Student: Which surface does this minibinder cover on its target, a sigma-70 family RNA polymerase sigma factor from an Aerophobetes bacterium?

Target: MNRAARGEGQVVKLSDEELVDRFRSGDEDSFRILVERHSPRIFNIIYRTIKDRSLAEDLSQEVFLRMYRFLDGFKKKCRFSTWLYRLTINVCFDAQRKKKEESKVVSLSHQVANGGSNPGTRELEDESFSPQKILEKEELARKIDSAIDSLPEVLKMTFILREFEDLSYKELVKILRCSEGTVKSRLCRARETLRQKLEVYLREDR

Starting binder: MLSREEREFLRLFIEYLGLSDDDDDDDDDEFTRFLKKNFKDYVDYRTENYKEFWEAFQEYVSNNFDKFFEKIKRRRRR

This is the structural model for those sequences.
């Protein structure tokens, strides 16, 4: 028998679109499944674009609040994941715009260091000479993270979606609502900016 | 100060950023595939570093879903 209440064990895997249909018919457990399924994706995007961890946690909840409120407006003209990506980037852009206006007025906002301690290193110890072991020292990872964080907001989001979410140009066109030429131009600018910032570290160590 | 290994990783990372970007990986030579793998190792490292946070969030939602869901519903409509 079907026991989809917790999504445990031997459950027929429902598509996102099927879960939406069930939610619209009053099955609120389907919304929980959508939240659990997509939270890693949403959380990762927010954390990579918003370095303030407290704000990133609040925005993650805001994404799911908006998902609950606006799911009836999803018309299945694109994949649910595309719709959710769009919702998420809009939440991030709204927050960045709001923070930018507050910094013109505010003076004493607390600034959380983005280089925080290794927040997720629970490895199974199989990286003796691996890039993971190199990056665990945090110095190199922090330099790369800082360079990415310094990108203008639209370039940064485009780069993160392309490189961390492994989205095709066709998908990025739909998510970002811009031409393929614009996507390519933004990626080119992001990459060149990063190259210039990072090359400095190779020269300074000499 | 970066170690020798860190400098080599960064050099490869920078070279990846200089590649022409497209969706077609089928014609990549061995060196291009190596650069893409080097960059992917950075991506995987970053993803793993945040994994515990989102797993904790998922566990929180799973264990406290009624409270979370009630707060969402209360703010929607009466």
């Amino acid at each position: 028998m079907n026991r989809a209440a917790r999504g445990e064990g031997q459950v027929v895997k429902l598509s996102d679109e099927e879960l939406v249909d069930r939610f619209r018919s009053g099955d609120e457990d389907s919304f929980r499944i959508l939240v659990e399924r997509h939270s890693p994706r949403i959380f990762n995007i927010i954390y990579r674009t918003i370095k303030d961890r407290s704000l990133a946690e609040d925005l993650s909840q805001e994404v799911f609040l908006r998902m609950y409120r606006f799911l009836d407006g999803f018309k299945k003209k694109c994949r649910f994941s595309t719709w959710l990506y769009r919702l998420t980037i809009n939440v991030c852009f709204d927050a960045q715009r709001k923070k930018k206006e507050e910094s013109k007025v505010v003076s004493l906002s607390h600034q959380v260091a983005n280089g925080g301690s290794n927040p997720g290193t629970r490895e199974l110890e199989d990286e003796s000479f691996s890039p993971q072991k190199i990056l665990e020292k945090e110095e190199l990872a922090r330099k790369i993270d800082s360079a990415i964080d310094s990108l203008p907001e639209v370039l940064k989001m485009t780069f993160i979606l392309r490189e961390f979410e492994d989205l095709s140009y066709k998908e990025l066109v739909k998510i970002l609502r811009c031409s393929e030429g614009t996507v390519k131009s933004r990626l080119c600018r992001a990459r060149e900016t990063l190259r210039q910032k990072l090359e400095v570290y190779l020269r300074e160590d000499r | 100060m970066l170690s020798r290994e860190e400098r080599e990783f960064l050099r490869l990372f920078i070279e990846y950023l200089g590649l022409s970007d497209d969706d077609d990986d089928d014609d990549d030579d061995e060196f291009t595939r190596f650069l893409k793998k080097n960059f992917k190792d950075y991506v995987d490292y970053r993803t793993e570093n945040y994994k515990e946070f989102w797993e904790a969030f998922q566990e929180y939602v799973s264990n406290n879903f009624d409270k979370f869901f009630e707060k969402i519903k209360r703010r929607r409509r009466r």

Tutor: It covers an extended, mostly helical surface. The binder's first helix lies against target L140, I144 and L198, its acidic loop meets target R162 and R191, and its second helix runs from target F164 past F43 to Y68. Every structure and outcome here comes from computational prediction, not measurement.

Student: What do N38V and R76L do to the starting binder?

Tutor: Predicted binding is about the same. Binder position 38 has no lasting contact either way, while L76 trades a salt bridge with target D72 for packing against L65 and R69. Neither substitution is kept.

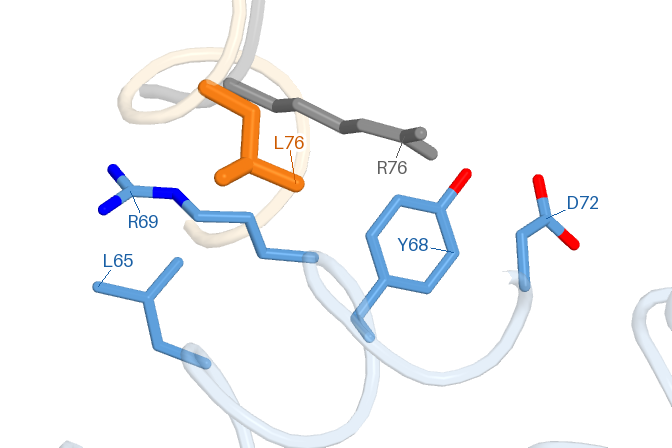
R76L near target L65, Y68, R69 and D72, with the old side chain gray, the new orange and target residues blue. Only one of the repeated predictions is pictured each time, with dashes for its possible hydrogen bonds; only those that persist from model to model count as bonds in the text.

Student: And L10Y, R11S and F65Y?

Tutor: That mutant is a far poorer predicted binder. It cannot be placed reliably, so its contacts are unknown. Binder L10 normally nestles among target L140, L198 and L202, where tyrosine may be too bulky.

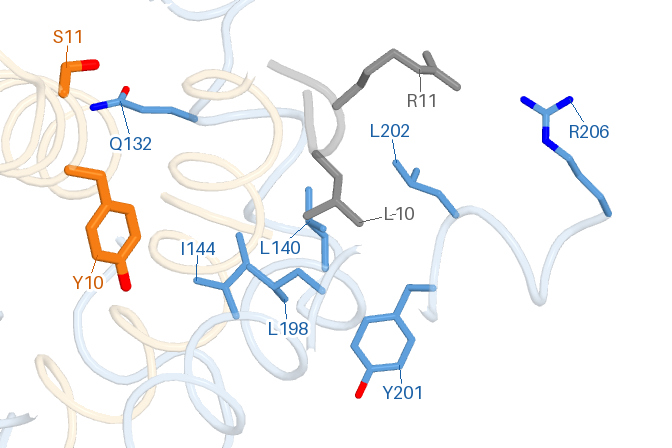
L10Y and R11S, overlaid on the earlier pose, near target L140, L198 and L202.

Student: What about F53E with W54R?

Tutor: Predicted binding is stronger, making this the current lead. Binder E53 still touches target F43 and R53, whose charge may suit glutamate. Binder R54 retains packing against target P40 and F43 and adds a hydrogen bond to N44. Either substitution could be responsible.

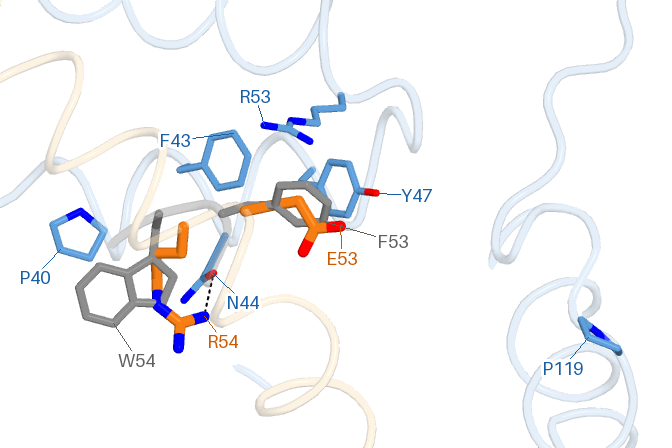
F53E and W54R beside target P40, F43, N44 and R53.

Student: Building on that, R7Q and Y42Q?

Tutor: The calculation strongly disfavors them. Binder Y42 touches target I144, I148 and F164 and hydrogen-bonds to D145; glutamine loses all of this, suggesting the ring is an anchor. Binder position 7 also shifts from target L202 to R203.

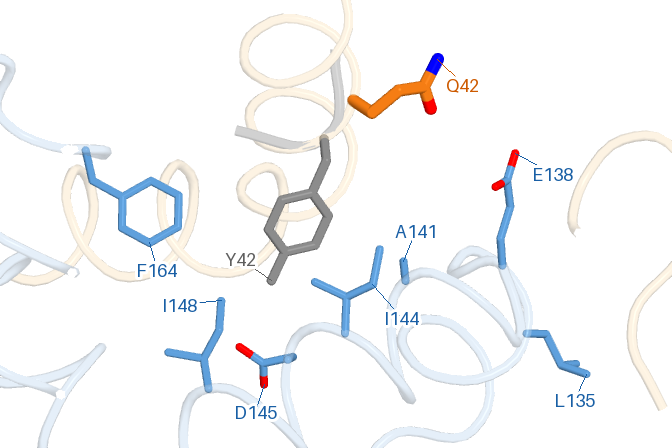
Y42Q near target I144, D145, I148 and F164.

Student: How do L2E, Y16M and Y50W fare?

Tutor: They underperform badly in silico. Binder position 2 lets go of target E139, L140 and K143. Methionine lacks tyrosine's hydroxyl and loses the hydrogen bonds to target E163 and R191, while tryptophan keeps target Y47 but loses R48.

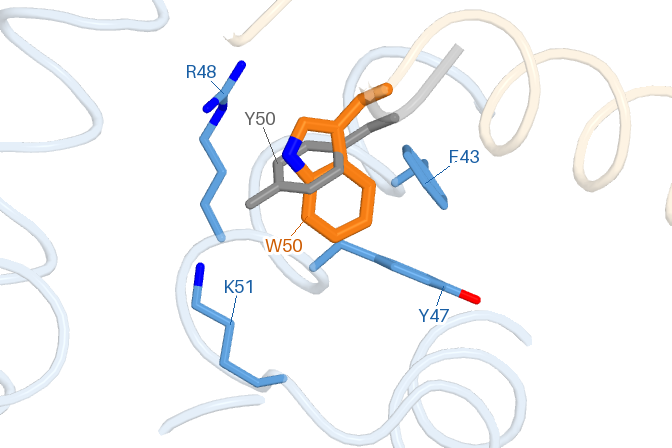
Y50W beside target Y47 and R48.

Student: M1R and R7K?

Tutor: Predicted binding hardly changes, so the current lead stays. Both new side chains form salt bridges with target D205, but such pairs may add little when exposed to water.

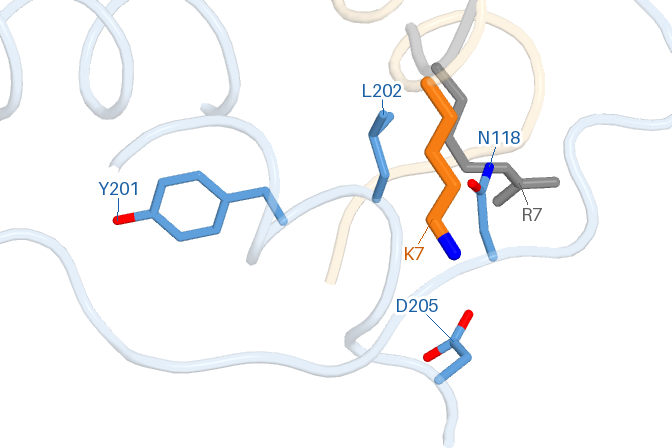
R7K near target L202 and D205.

Student: What happens with Y16W and F65V?

Tutor: This is a poorer predicted binder. Tryptophan reaches target F159 but gives up the hydrogen bonds to E163 and R191. The smaller valine keeps target R32 and loses F31 and V35. Either loss could matter.

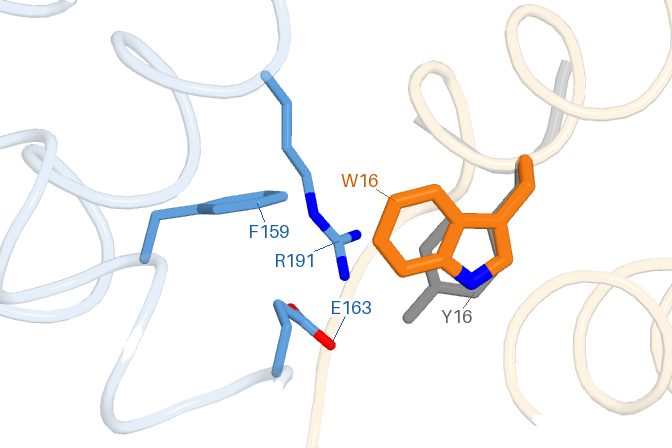
Y16W among target F159, E163 and R191.

Student: And L17I, D23S and R77K?

Tutor: Predicted binding is weaker. Isoleucine, branching nearer the backbone than leucine, misses target F159. Serine drops the salt bridge to target R162, and the binder's loop loses backbone hydrogen bonds too. Binder position 77 remains unengaged.

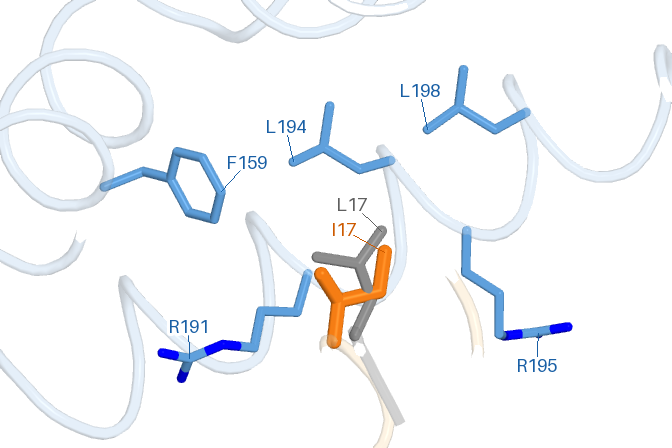
L17I near target F159, R191, L194 and R195.

Student: What of E5V, L17D and T47Y?

Tutor: They are heavily disfavored by the calculation, which finds no dependable arrangement. One plausible cause is the cost of burying aspartate's charge where binder L17 meets target F159 and L194, though the other substitutions may contribute.

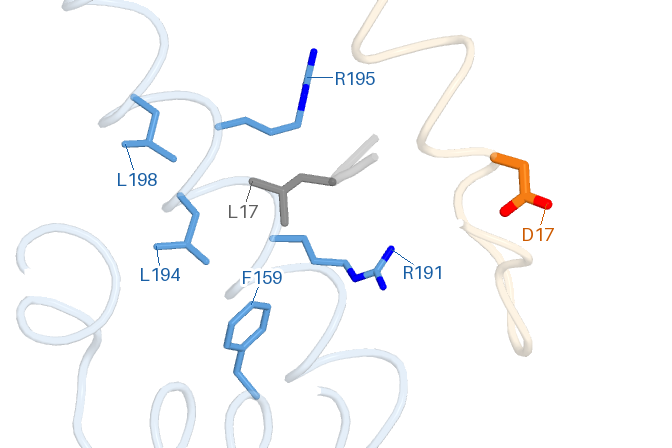
L17D, superimposed on the earlier pose, near target F159, R191 and L194.

Student: G18W with N49R?

Tutor: The mutant ties with the current lead in silico and is not retained. Tryptophan rests against target R195, and arginine turns a hydrogen bond with target E138 into a salt bridge, without evident benefit.

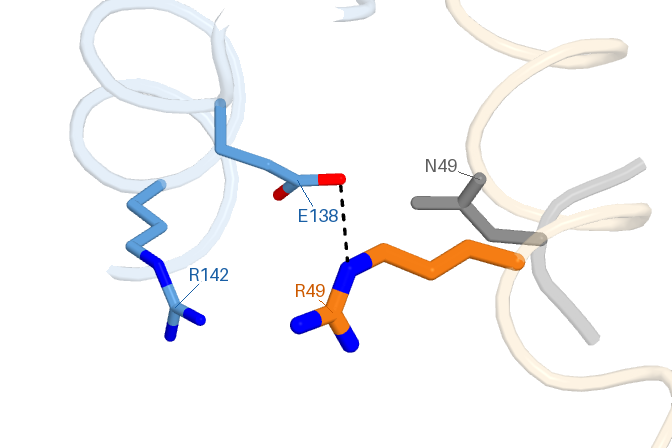
N49R beside target E138 and R142.

Student: How about R11K, L17R and R54N?

Tutor: Predicted binding is much weaker. Binder R17 loses target F159, R191 and L194 and sits near the like-charged R195. This seems the likeliest cause, since binder K11 gains packing and N54 still hydrogen-bonds to target N44.

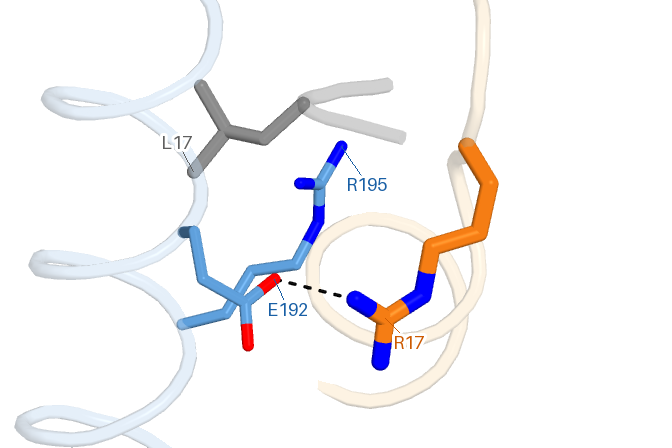
L17R near target E192 and R195, with the old binder overlaid on the new pose.

Student: And F9Y, N49Q and R77K?

Tutor: The calculation has no clear preference, so the current lead stands. Binder Y9 keeps target L140 but loses F129, P131, I134 and L135. Binder Q49 only grazes target E138, and binder K77 stays free. The contacts don't explain this tolerance.

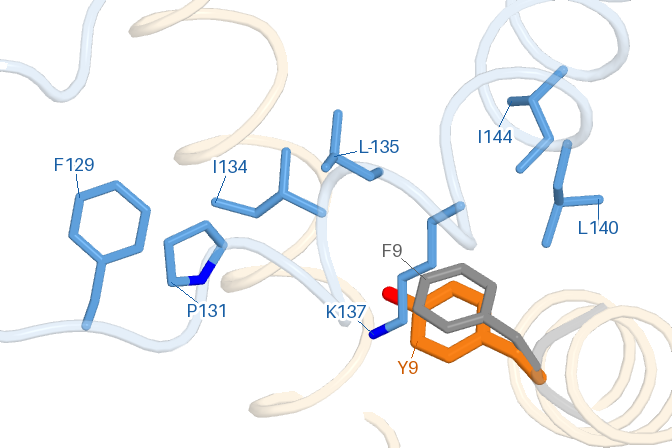
F9Y among target F129, P131, I134, L135 and L140.

Student: What do E5L, E8Y and F13P do?

Tutor: They make a much poorer predicted binder. The binder shifts, and none of the new residues holds a contact. Proline removes the ring lying against target I144 and L198 and, lacking a backbone NH, probably disrupts the first helix.

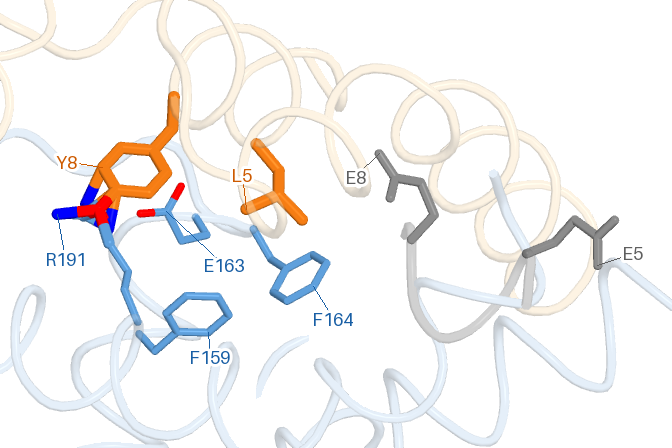
E5L and E8Y, with the old binder overlaid on the new pose, and target F159, E163, F164 and R191.

Student: E8S, I14A and R77L?

Tutor: This mutant underperforms in silico. Binder I14 fits against target R195, L198, E199 and L202, a patch alanine scarcely reaches. That loss apparently outweighs leucine's new contacts with target Y68 and R69, while binder position 8 stays peripheral.

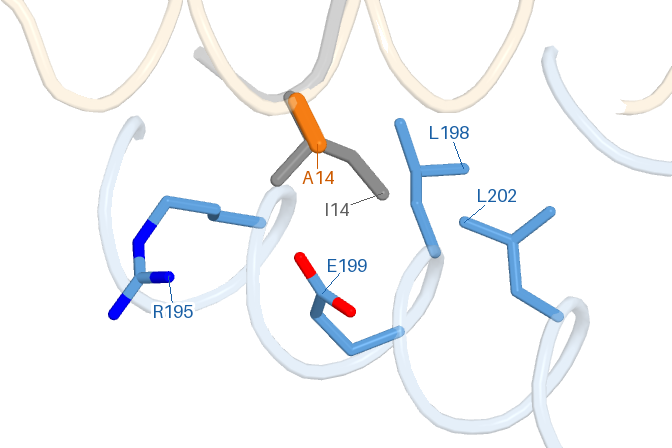
I14A near target R195, L198, E199 and L202.

Student: What about D22T, Y50E and F69Y?

Tutor: The mutant outperforms the current lead in silico and replaces it. Binder E50 keeps target Y47 and gains a salt bridge with R48, a plausible but unisolated cause. Threonine preserves the backbone hydrogen bond to target R162, and tyrosine the packing against target E28, F31 and Y68.

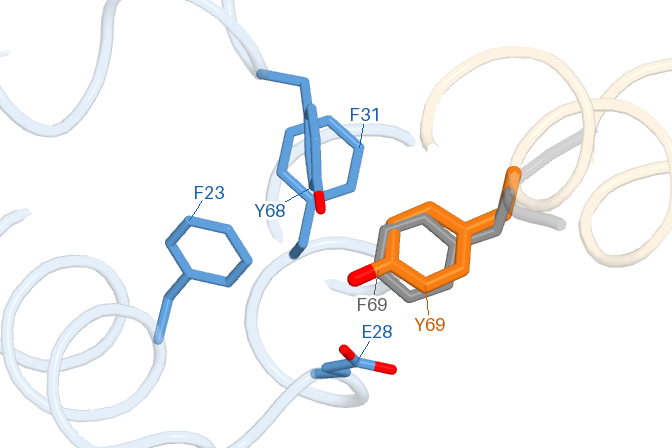
F69Y beside target E28, F31 and Y68.

Student: From there, R46E and F57V?

Tutor: Predicted binding is weaker. Glutamate pairs with target R48, but loses F164 and faces the like charge of D145, formerly a salt-bridge partner. Valine, smaller than phenylalanine, loses target S39, S60 and F64.

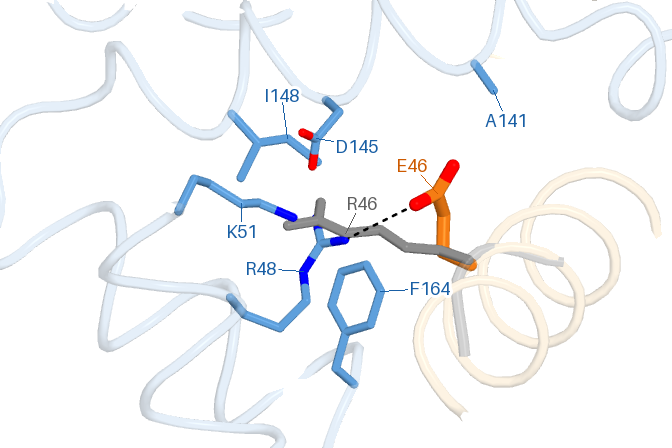
R46E near target R48, D145 and F164.

Student: And R46E with F65Q and I72V?

Tutor: The calculation disfavors this combination. Binder E46 again faces target D145, glutamine loses target F31 and V35, and valine exchanges target L65 for F31. Repulsion could explain both R46E mutants, but neither tests it alone.

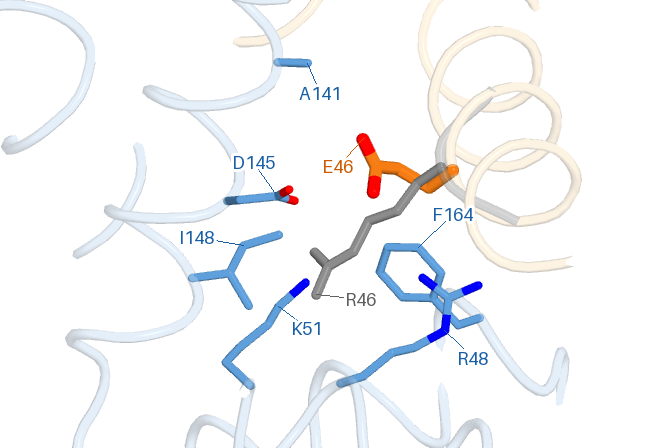
R46E with target R48, K51, D145 and F164.

Student: Which design is best overall?

Tutor: The strongest predicted binder carries D22T, Y50E, F53E, W54R and F69Y, and its interface is modelled with confidence.

Final binder: MLSREEREFLRLFIEYLGLSDTDDDDDDDEFTRFLKKNFKDYVDYRTENEKEEREAFQEYVSNNFDKFYEKIKRRRRR

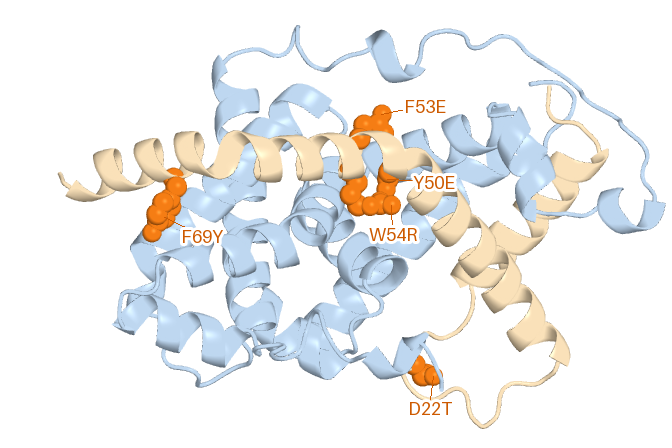
The final complex, with the target pale blue, the binder pale orange and substituted side chains as orange spheres.

Student: So what does this target want from a binder?

Tutor: Substitutions come in groups here, so individual roles are inferred. On the binder's first helix, the predictions favor hydrophobic L10, F13, I14 and L17 against the patch around target L194 and L198, with binder Y16 hydrogen-bonding to target E163 and R191. In the loop, they favor acidic D23 beside target R162.

Along the second helix, they favor aromatic Y42, F57 and F65 on nonpolar patches, together with matched polar partners: binder R46 by target D145, binder E50 by target R48, binder E53 by target R53, and binder R54 by target N44.

They argue against charge at binder position 17, proline in the first helix, a negative residue facing target D145, and shrinking the hydrophobic anchors. Extra salt bridges at the edge of the interface bring no clear predicted gain.